The starting design is a 113-residue nanobody (VHH) modelled against a DUF3846 domain-containing protein. All structures and binding outcomes here are computed, and none comes from an experiment.

Target sequence: MDSWTNGAEGPLKTSAPRKQRGATMADRVSVSISIGGRLPAELLDELVEKANAQNLSTEWDGEPFTTTDLPDGEPLVLQGHEIANGKIDEIEDFCCTNDLPFWRWSGGAPGSFPAEIVLWKGEGERRAFTADENGQPVLTSDEAKEITSLDDLREHFATGAYLPPPFMIVPPTTG

Starting nanobody: QVQLQESGGGLVQPGGSLRLSCAASGTSSFGYLAGWYRQAPGKERELVASINSAGSTNYAESVEGRFTISRDNVKNTLYLQMNSLKPEDTAMYYCRDLFRNSWGQGTQVTVSS

In silico complex, binder last:
């Protein structure tokens, strides 16, 4: 079996650092996560560390994320290319543990897995959607069988297009 | 590569209206989240409005109630309707595909009597 997915994964031809070749045969795809809500200031360094461990930045191909790269009045957006299987579980788990709603998209690997959205609104279960390469939720044929009204259809797309609230830092508690 | 081109800026009197347009090319559609930003001389660029693929919007407090963002998926175009314009709305306005982190070149809006 050819270990390349149509030659589309990160350029094997580059003389770049070992990160592009990886130690595994995982499909590598792009990821974007939008994080909202209120994070205690004392936990910001942990978020920065986890983002950098996954090679996520506030821009595609950006400099490493630092504590000075925080948004104002918007969700925090972290993005990266060549993420193994599109998985950033440590960041998503961090968000759930710290009550930070999020919306994450990962690109598809043809023949292996589709583009996907995973979101959490700050309560209940995470939700997953099949997505396109523009970050938009799609409706699968299996899901279409359960659509009984235009309102069902609208709710599907509205849920999958969830926009987290602005991200902000809560000042440290004074001792 | 996505290309974004703004249009519709100009000189307008206080209380007037303008409609900005942003045409996207090099892609079949804007990404999940798109928006308008503005930058006045000597100030930081700021979010004016954003809209997601389901039509959900977010507005800066300073423009809420006066500005309306919309998107037309057939024309692959993002719009900003600006009503009740004030001198403090004077700025270069930029279209952004937030999903792709792509920016347009900007269109100048000047509100002056």

Residues are numbered sequentially along each chain, not by an antibody scheme. In CDR1, Tyr32 rests on target Trp103, Gly135 and Ala161 and hydrogen-bonds to the backbone of Asn134, Ala161 and Tyr162, while its neighbor Leu33 lies against target Leu163. In CDR3, Phe99 contacts target Trp105, Asn134 and Gly135, and its backbone hydrogen-bonds to Trp60 and Gln79. Framework Tyr37 and Leu47 meet target Glu74. Each mutant is built on, and compared with, the best design so far, called the template.

## Mutant 1: positions 58 and 101

Variant N58L/N101S is predicted to be an improved binder. Both original asparagines only graze the target. In CDR2, Leu58 now settles against target Glu74 and Pro166, a ring that suits a nonpolar partner. In CDR3, the smaller Ser101 fits against target Glu59 and hydrogen-bonds to Gln79, and binder Leu98 gains a backbone hydrogen bond to Gln79 too. Either substitution could be responsible, and both enter the template.

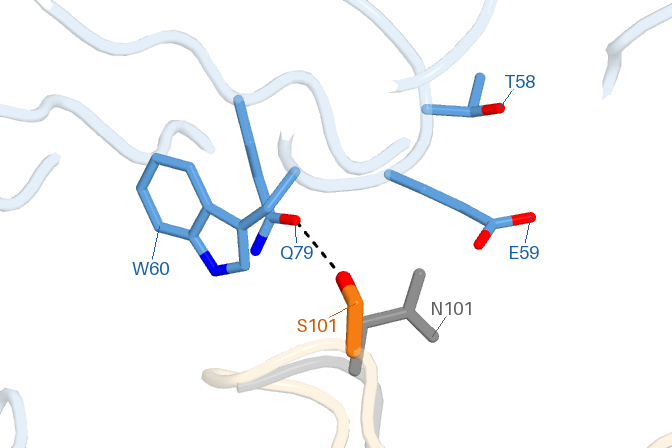
N101S beside target Thr58, Glu59, Trp60 and Gln79, with the old side chain gray, the new one orange and target residues blue. The close-ups each come from a single predicted structure, whose polar contacts are dashed; the discussion ignores those that don't recur across predictions.

## Mutant 2: positions 53 and 101

Computationally, the binder carrying S53F/S101H binds much less favorably than the template. Phe53 trades a hydrogen bond to target Gln136 for packing against Gln136, Pro137 and Ala161. His101 hydrogen-bonds to target Glu59 but gives up Gln79. Binder Leu98 also loses its bond to Gln79, and Leu58 its contact with target Glu74. The larger rings may shift the nanobody, though their effects cannot be separated.

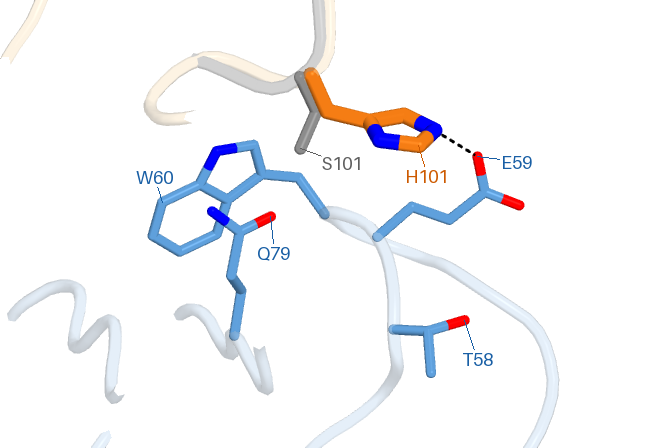
S101H with target Thr58, Glu59, Trp60 and Gln79.

## Mutant 3: positions 30 and 100

With F30V/R100G, predicted affinity falls sharply. In the template, Phe30 only brushes target Asn134 and Gln136, while Arg100 hydrogen-bonds to Asn134. The mutant cannot be placed reliably, so its contacts are unknown. Glycine removes a polar side chain and may loosen CDR3, but the smaller valine could also disturb CDR1.

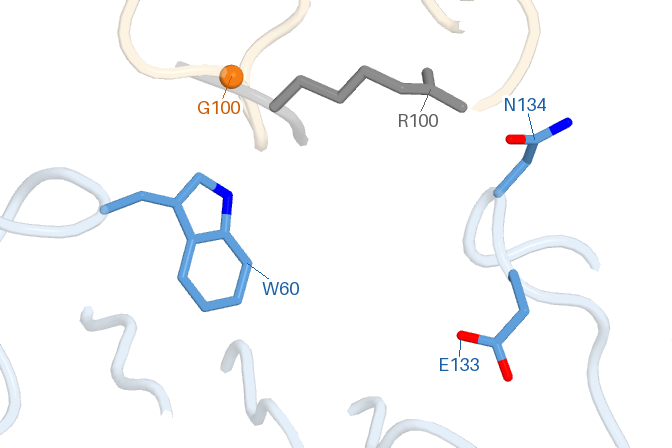
R100G laid onto the template's pose, near target Trp60, Glu133 and Asn134.

## Mutant 4: position 99

Variant F99L is modelled as a weaker binder. Leucine keeps the backbone hydrogen bonds to target Trp60 and Gln79 and still contacts Trp105 and Asn134, but misses Trp103 and Gly135, which phenylalanine reaches in the template. Binder Ser101 also stops packing against target Glu59. A broad, flat ring probably fills this tryptophan-lined site better than a branched chain does.

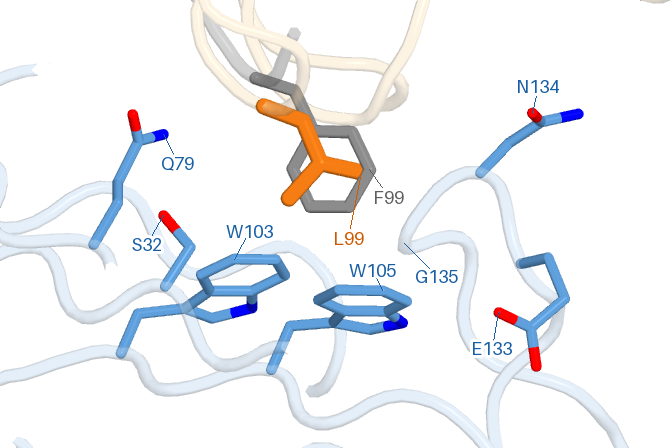
F99L among target Gln79, Trp103, Trp105, Asn134 and Gly135.

## Mutant 5: position 31

In the calculations, the binder carrying G31F compares very unfavorably with the template. Gly31 scarcely meets target Asn134 and Gln136. Phe31 does lie against Asn134, but binder Tyr32 loses its backbone-to-backbone hydrogen bond to that residue and its contact with Gly135. Binder Leu58 moves from target Glu74 to Pro75 and Leu163. Glycine's small size or backbone freedom likely lets Tyr32 seat properly.

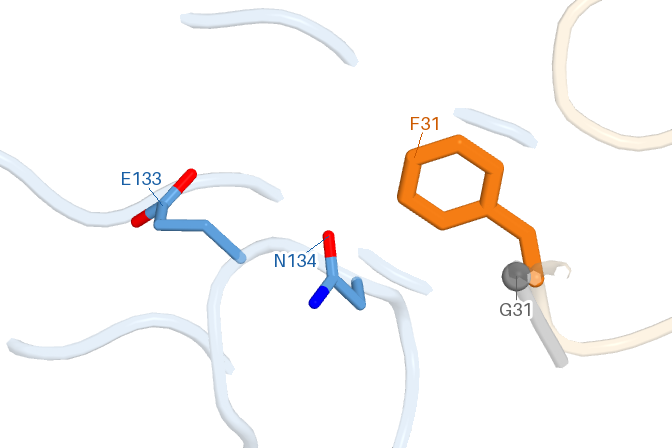
G31F next to target Glu133 and Asn134.

## Mutant 6: position 101

With S101N, computed affinity drops. Restoring asparagine removes the packing against target Glu59 and the hydrogen bond to Gln79, leaving only glancing contact, and binder Leu98 loses its backbone bond to Gln79. Because Leu58 is still present, this reversion shows that serine contributes in its own right, probably because its short hydroxyl side chain fits closer to the target.

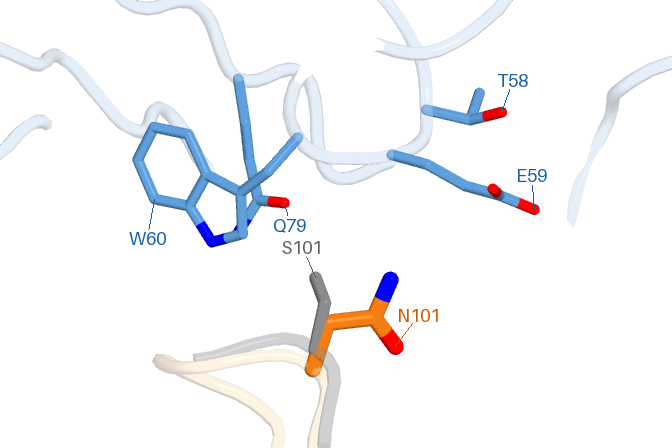
S101N facing target Thr58, Glu59, Trp60 and Gln79.

## Mutant 7: position 98

Variant L98I is expected to be a stronger binder. Leu98 makes a backbone hydrogen bond to target Gln79, whereas Ile98 lacks it and only skims Val77 and Gln79, so the contacts do not explain the gain. Isoleucine branches closer to the backbone and might steady CDR3, but that is conjecture. L98I joins the template.

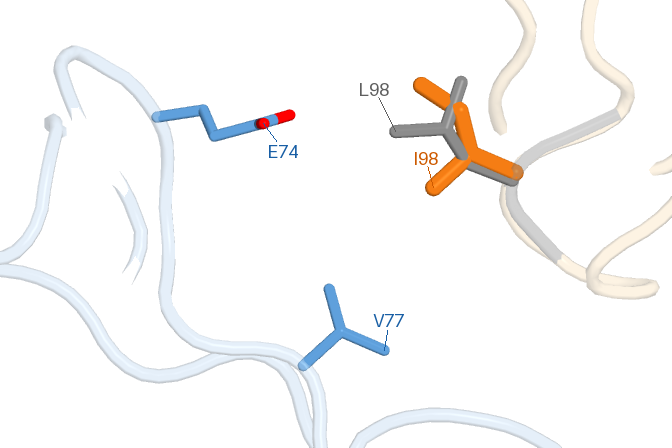
L98I near target Glu74 and Val77.

## Mutant 8: position 99

The binder carrying F99A is computed to bind far less well than the template. No dependable model of the complex emerges. Alanine removes the ring that lies against target Trp103, Trp105, Asn134 and Gly135. The penalty exceeds that of leucine, suggesting that filling this site is central to holding the nanobody in place.

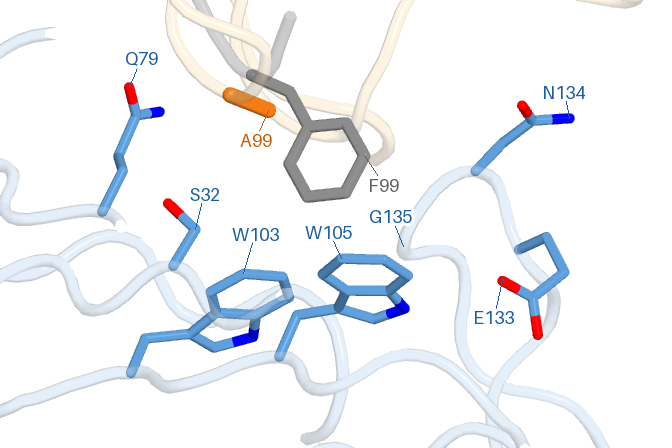
F99A with target Trp103, Trp105, Asn134 and Gly135.

## Mutant 9: position 101

With S101D, the modelled affinity declines. In the current template, Ser101 nestles against target Glu59 and Trp60 and hydrogen-bonds to Gln79. Aspartate loses these contacts and brings a negative charge close to Glu59. Repulsion is a plausible cost, although the drop with neutral asparagine suggests that fit matters as well.

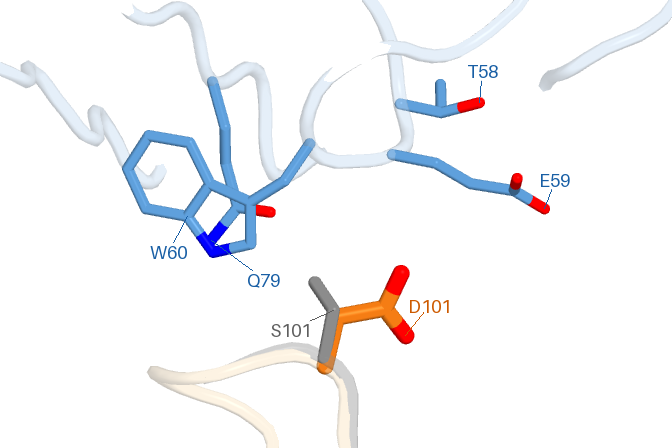
S101D beside target Glu59, Trp60 and Gln79.

## Mutant 10: position 56

Variant S56E is predicted to be roughly equivalent to the template. Ser56 in CDR2 hardly reaches target Leu163, while the longer glutamate hydrogen-bonds to its backbone. A bond at the rim of an interface competes with water, which may be why it brings no clear benefit. The template keeps Ser56.

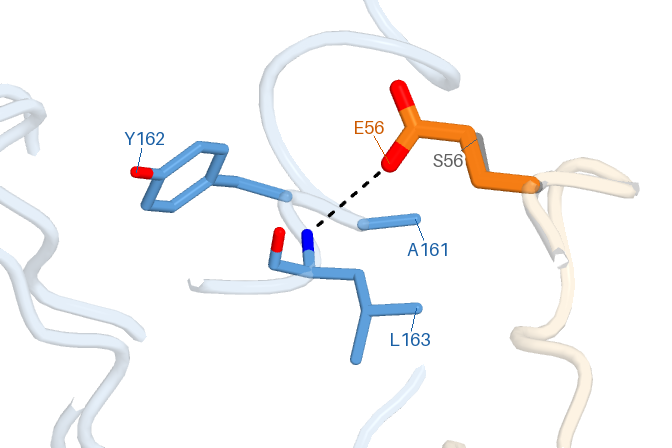
S56E alongside target Ala161, Tyr162 and Leu163.

## Mutant 11: positions 32 and 33

Computationally, the binder carrying Y32F/L33Y binds much more poorly than the template. Phe32 retains tyrosine's packing and its backbone bond to target Asn134, but without the hydroxyl it loses the hydrogen bonds to the backbone of Ala161 and Tyr162. Tyr33 contacts target Leu163, as leucine does. Binder Phe99 shifts from target Trp103 toward target Ser32. The missing hydroxyl is a likely cause, but the extra bulk at position 33 may share the blame.

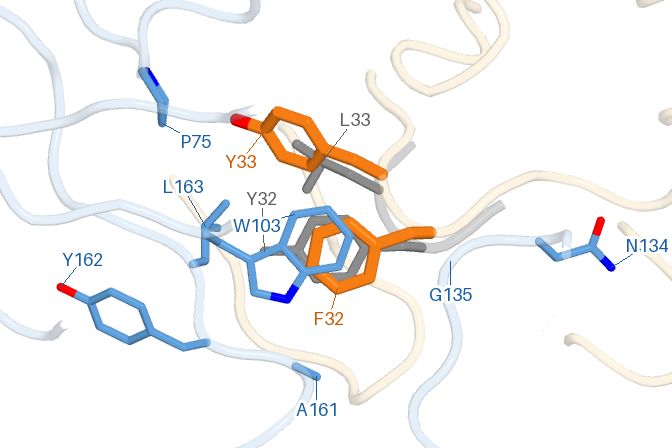
Y32F/L33Y with target Trp103, Asn134, Ala161, Tyr162 and Leu163.

## Mutant 12: positions 53 and 99

With S53E/F99M, predicted affinity falls steeply, and the model settles on no trustworthy binding mode. The pair puts a charge where Ser53 rests on target Gln136, and a flexible chain where Phe99 meets target Trp103 and Trp105. This mutant alone cannot show which costs more.

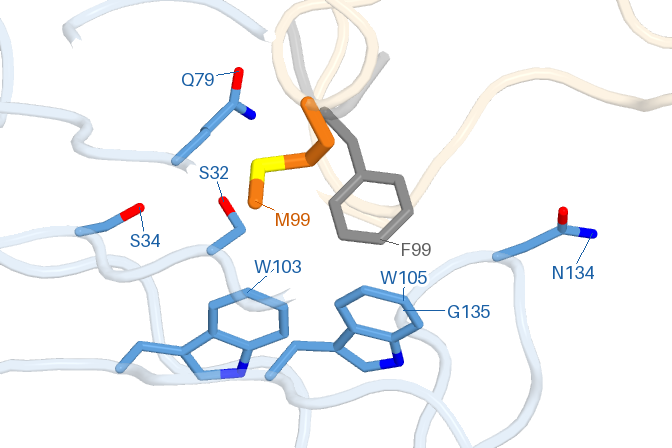
F99M laid onto the template's pose, among target Gln79, Trp103, Trp105 and Asn134.

## Mutant 13: positions 28 and 58

Variant S28T/L58F comes out as a poorer binder in the prediction. Serine and threonine at position 28 both make only marginal contact with target Asn134. Phe58 keeps leucine's contact with target Pro166 but lies against Gly73 instead of Glu74. That shift hints that leucine's shape suits the patch better, though S28T cannot be ruled out.

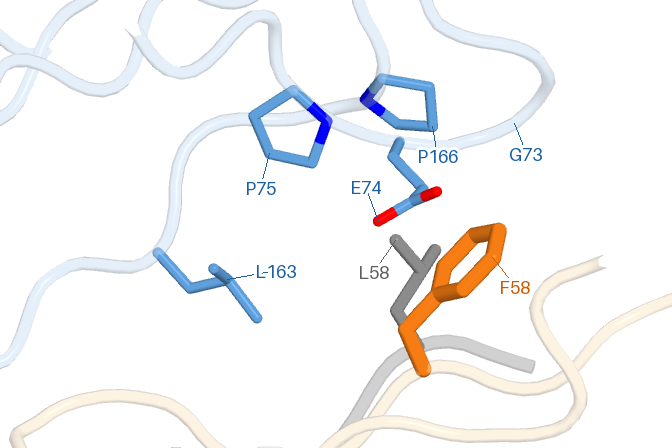
L58F with target Gly73, Glu74, Pro75, Leu163 and Pro166.

## Mutant 14: position 99

The binder carrying F99M alone is calculated to bind less favorably than the template. Methionine preserves the backbone hydrogen bonds and the contacts with target Trp105, Asn134 and Gly135. Like leucine, it misses Trp103, and binder Ser101 loses its packing against target Glu59, again suggesting that the site prefers a ring. The loss is milder than with S53E/F99M, so Glu53 appears to add its own penalty in that pair.

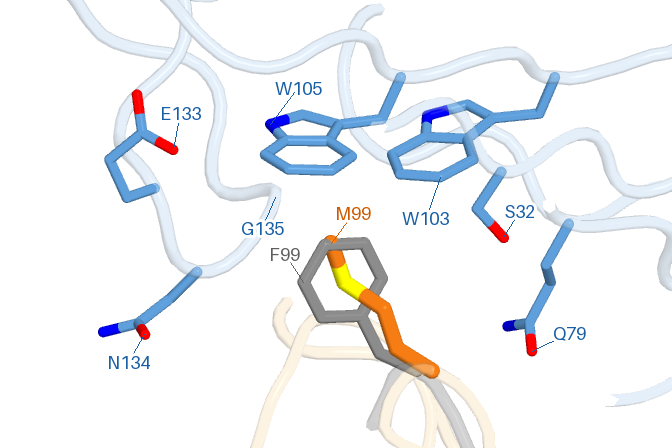
F99M among target Gln79, Trp103, Trp105, Asn134 and Gly135.

## Mutant 15: position 100

With R100H, the expected affinity stays about where it was. Histidine hydrogen-bonds to target Asn134, as arginine does. Since histidine is mostly uncharged at neutral pH, the position seems to need a hydrogen-bonding group more than a positive charge. Arg100 stays in the template.

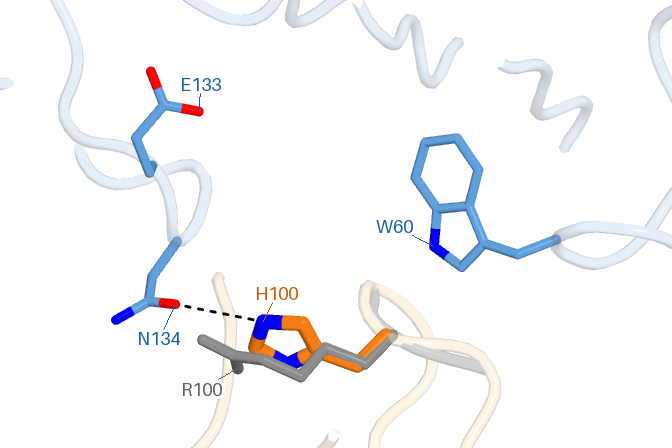
R100H near target Trp60, Glu133 and Asn134.

## Mutant 16: positions 52 and 53

Variant N52T/S53T is predicted to be a better binder. Thr52 exchanges asparagine's hydrogen bond to the backbone of target Ala161 for packing against Leu163. Thr53 both rests on target Gln136 and hydrogen-bonds to it, whereas Ser53 in this template only packs there. Threonine's compact pairing of methyl and hydroxyl plausibly suits this partly nonpolar, partly polar surface. Neither substitution is tested alone, and both are kept.

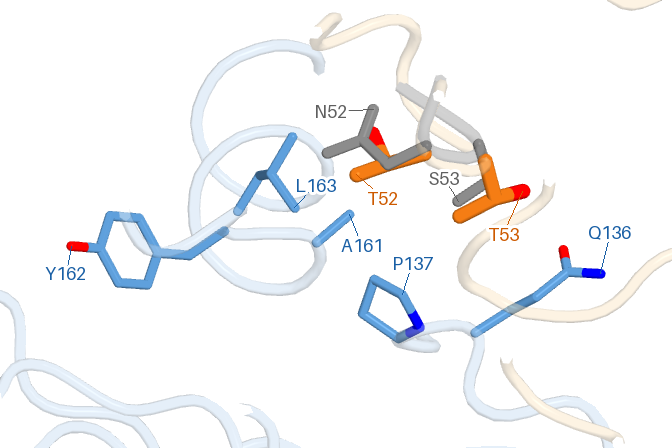
N52T/S53T with target Gln136, Pro137, Ala161, Tyr162 and Leu163.

## The resulting design

The best design overall carries N52T/S53T/N58L/L98I/N101S. It is predicted to bind far better than the starting nanobody, and its interface is modelled with confidence.

Final nanobody: QVQLQESGGGLVQPGGSLRLSCAASGTSSFGYLAGWYRQAPGKERELVASITTAGSTLYAESVEGRFTISRDNVKNTLYLQMNSLKPEDTAMYYCRDIFRSSWGQGTQVTVSS

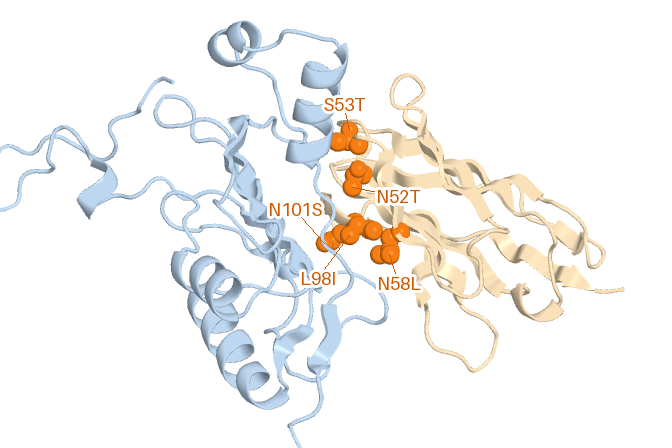
The whole final complex, with the target pale blue, the binder pale orange and the side chains that differ from the start as orange spheres.

## What the predictions favor

The predictions favor two aromatic anchors on the binder. Phe99 fills the site at target Trp103 and Trp105, where leucine, methionine and alanine all fall short. Tyr32 links target Trp103, the Asn134 loop and the Tyr162 backbone, and is best kept with its hydroxyl and with Gly31 beside it.

Around these, compact side chains are preferred. Ser101 supplies a small hydroxyl for target Trp60 and Gln79, and binder position 100 can offer arginine or histidine to target Asn134. The Thr52/Thr53 pair suits target Leu163 and Gln136, and Leu58 covers target Glu74 and Pro166, alongside the framework contacts from Tyr37 and Leu47. Isoleucine is favored over leucine at binder position 98, for reasons the contacts leave open.

The models argue against shrinking binder position 99, adding bulk at 31, or placing a larger or acidic residue at 101 near target Glu59. Phenylalanine or glutamate at binder position 53 is also suspect, although each is seen only in a double mutant. An extra contact is not enough by itself to raise predicted affinity, especially when it displaces existing ones.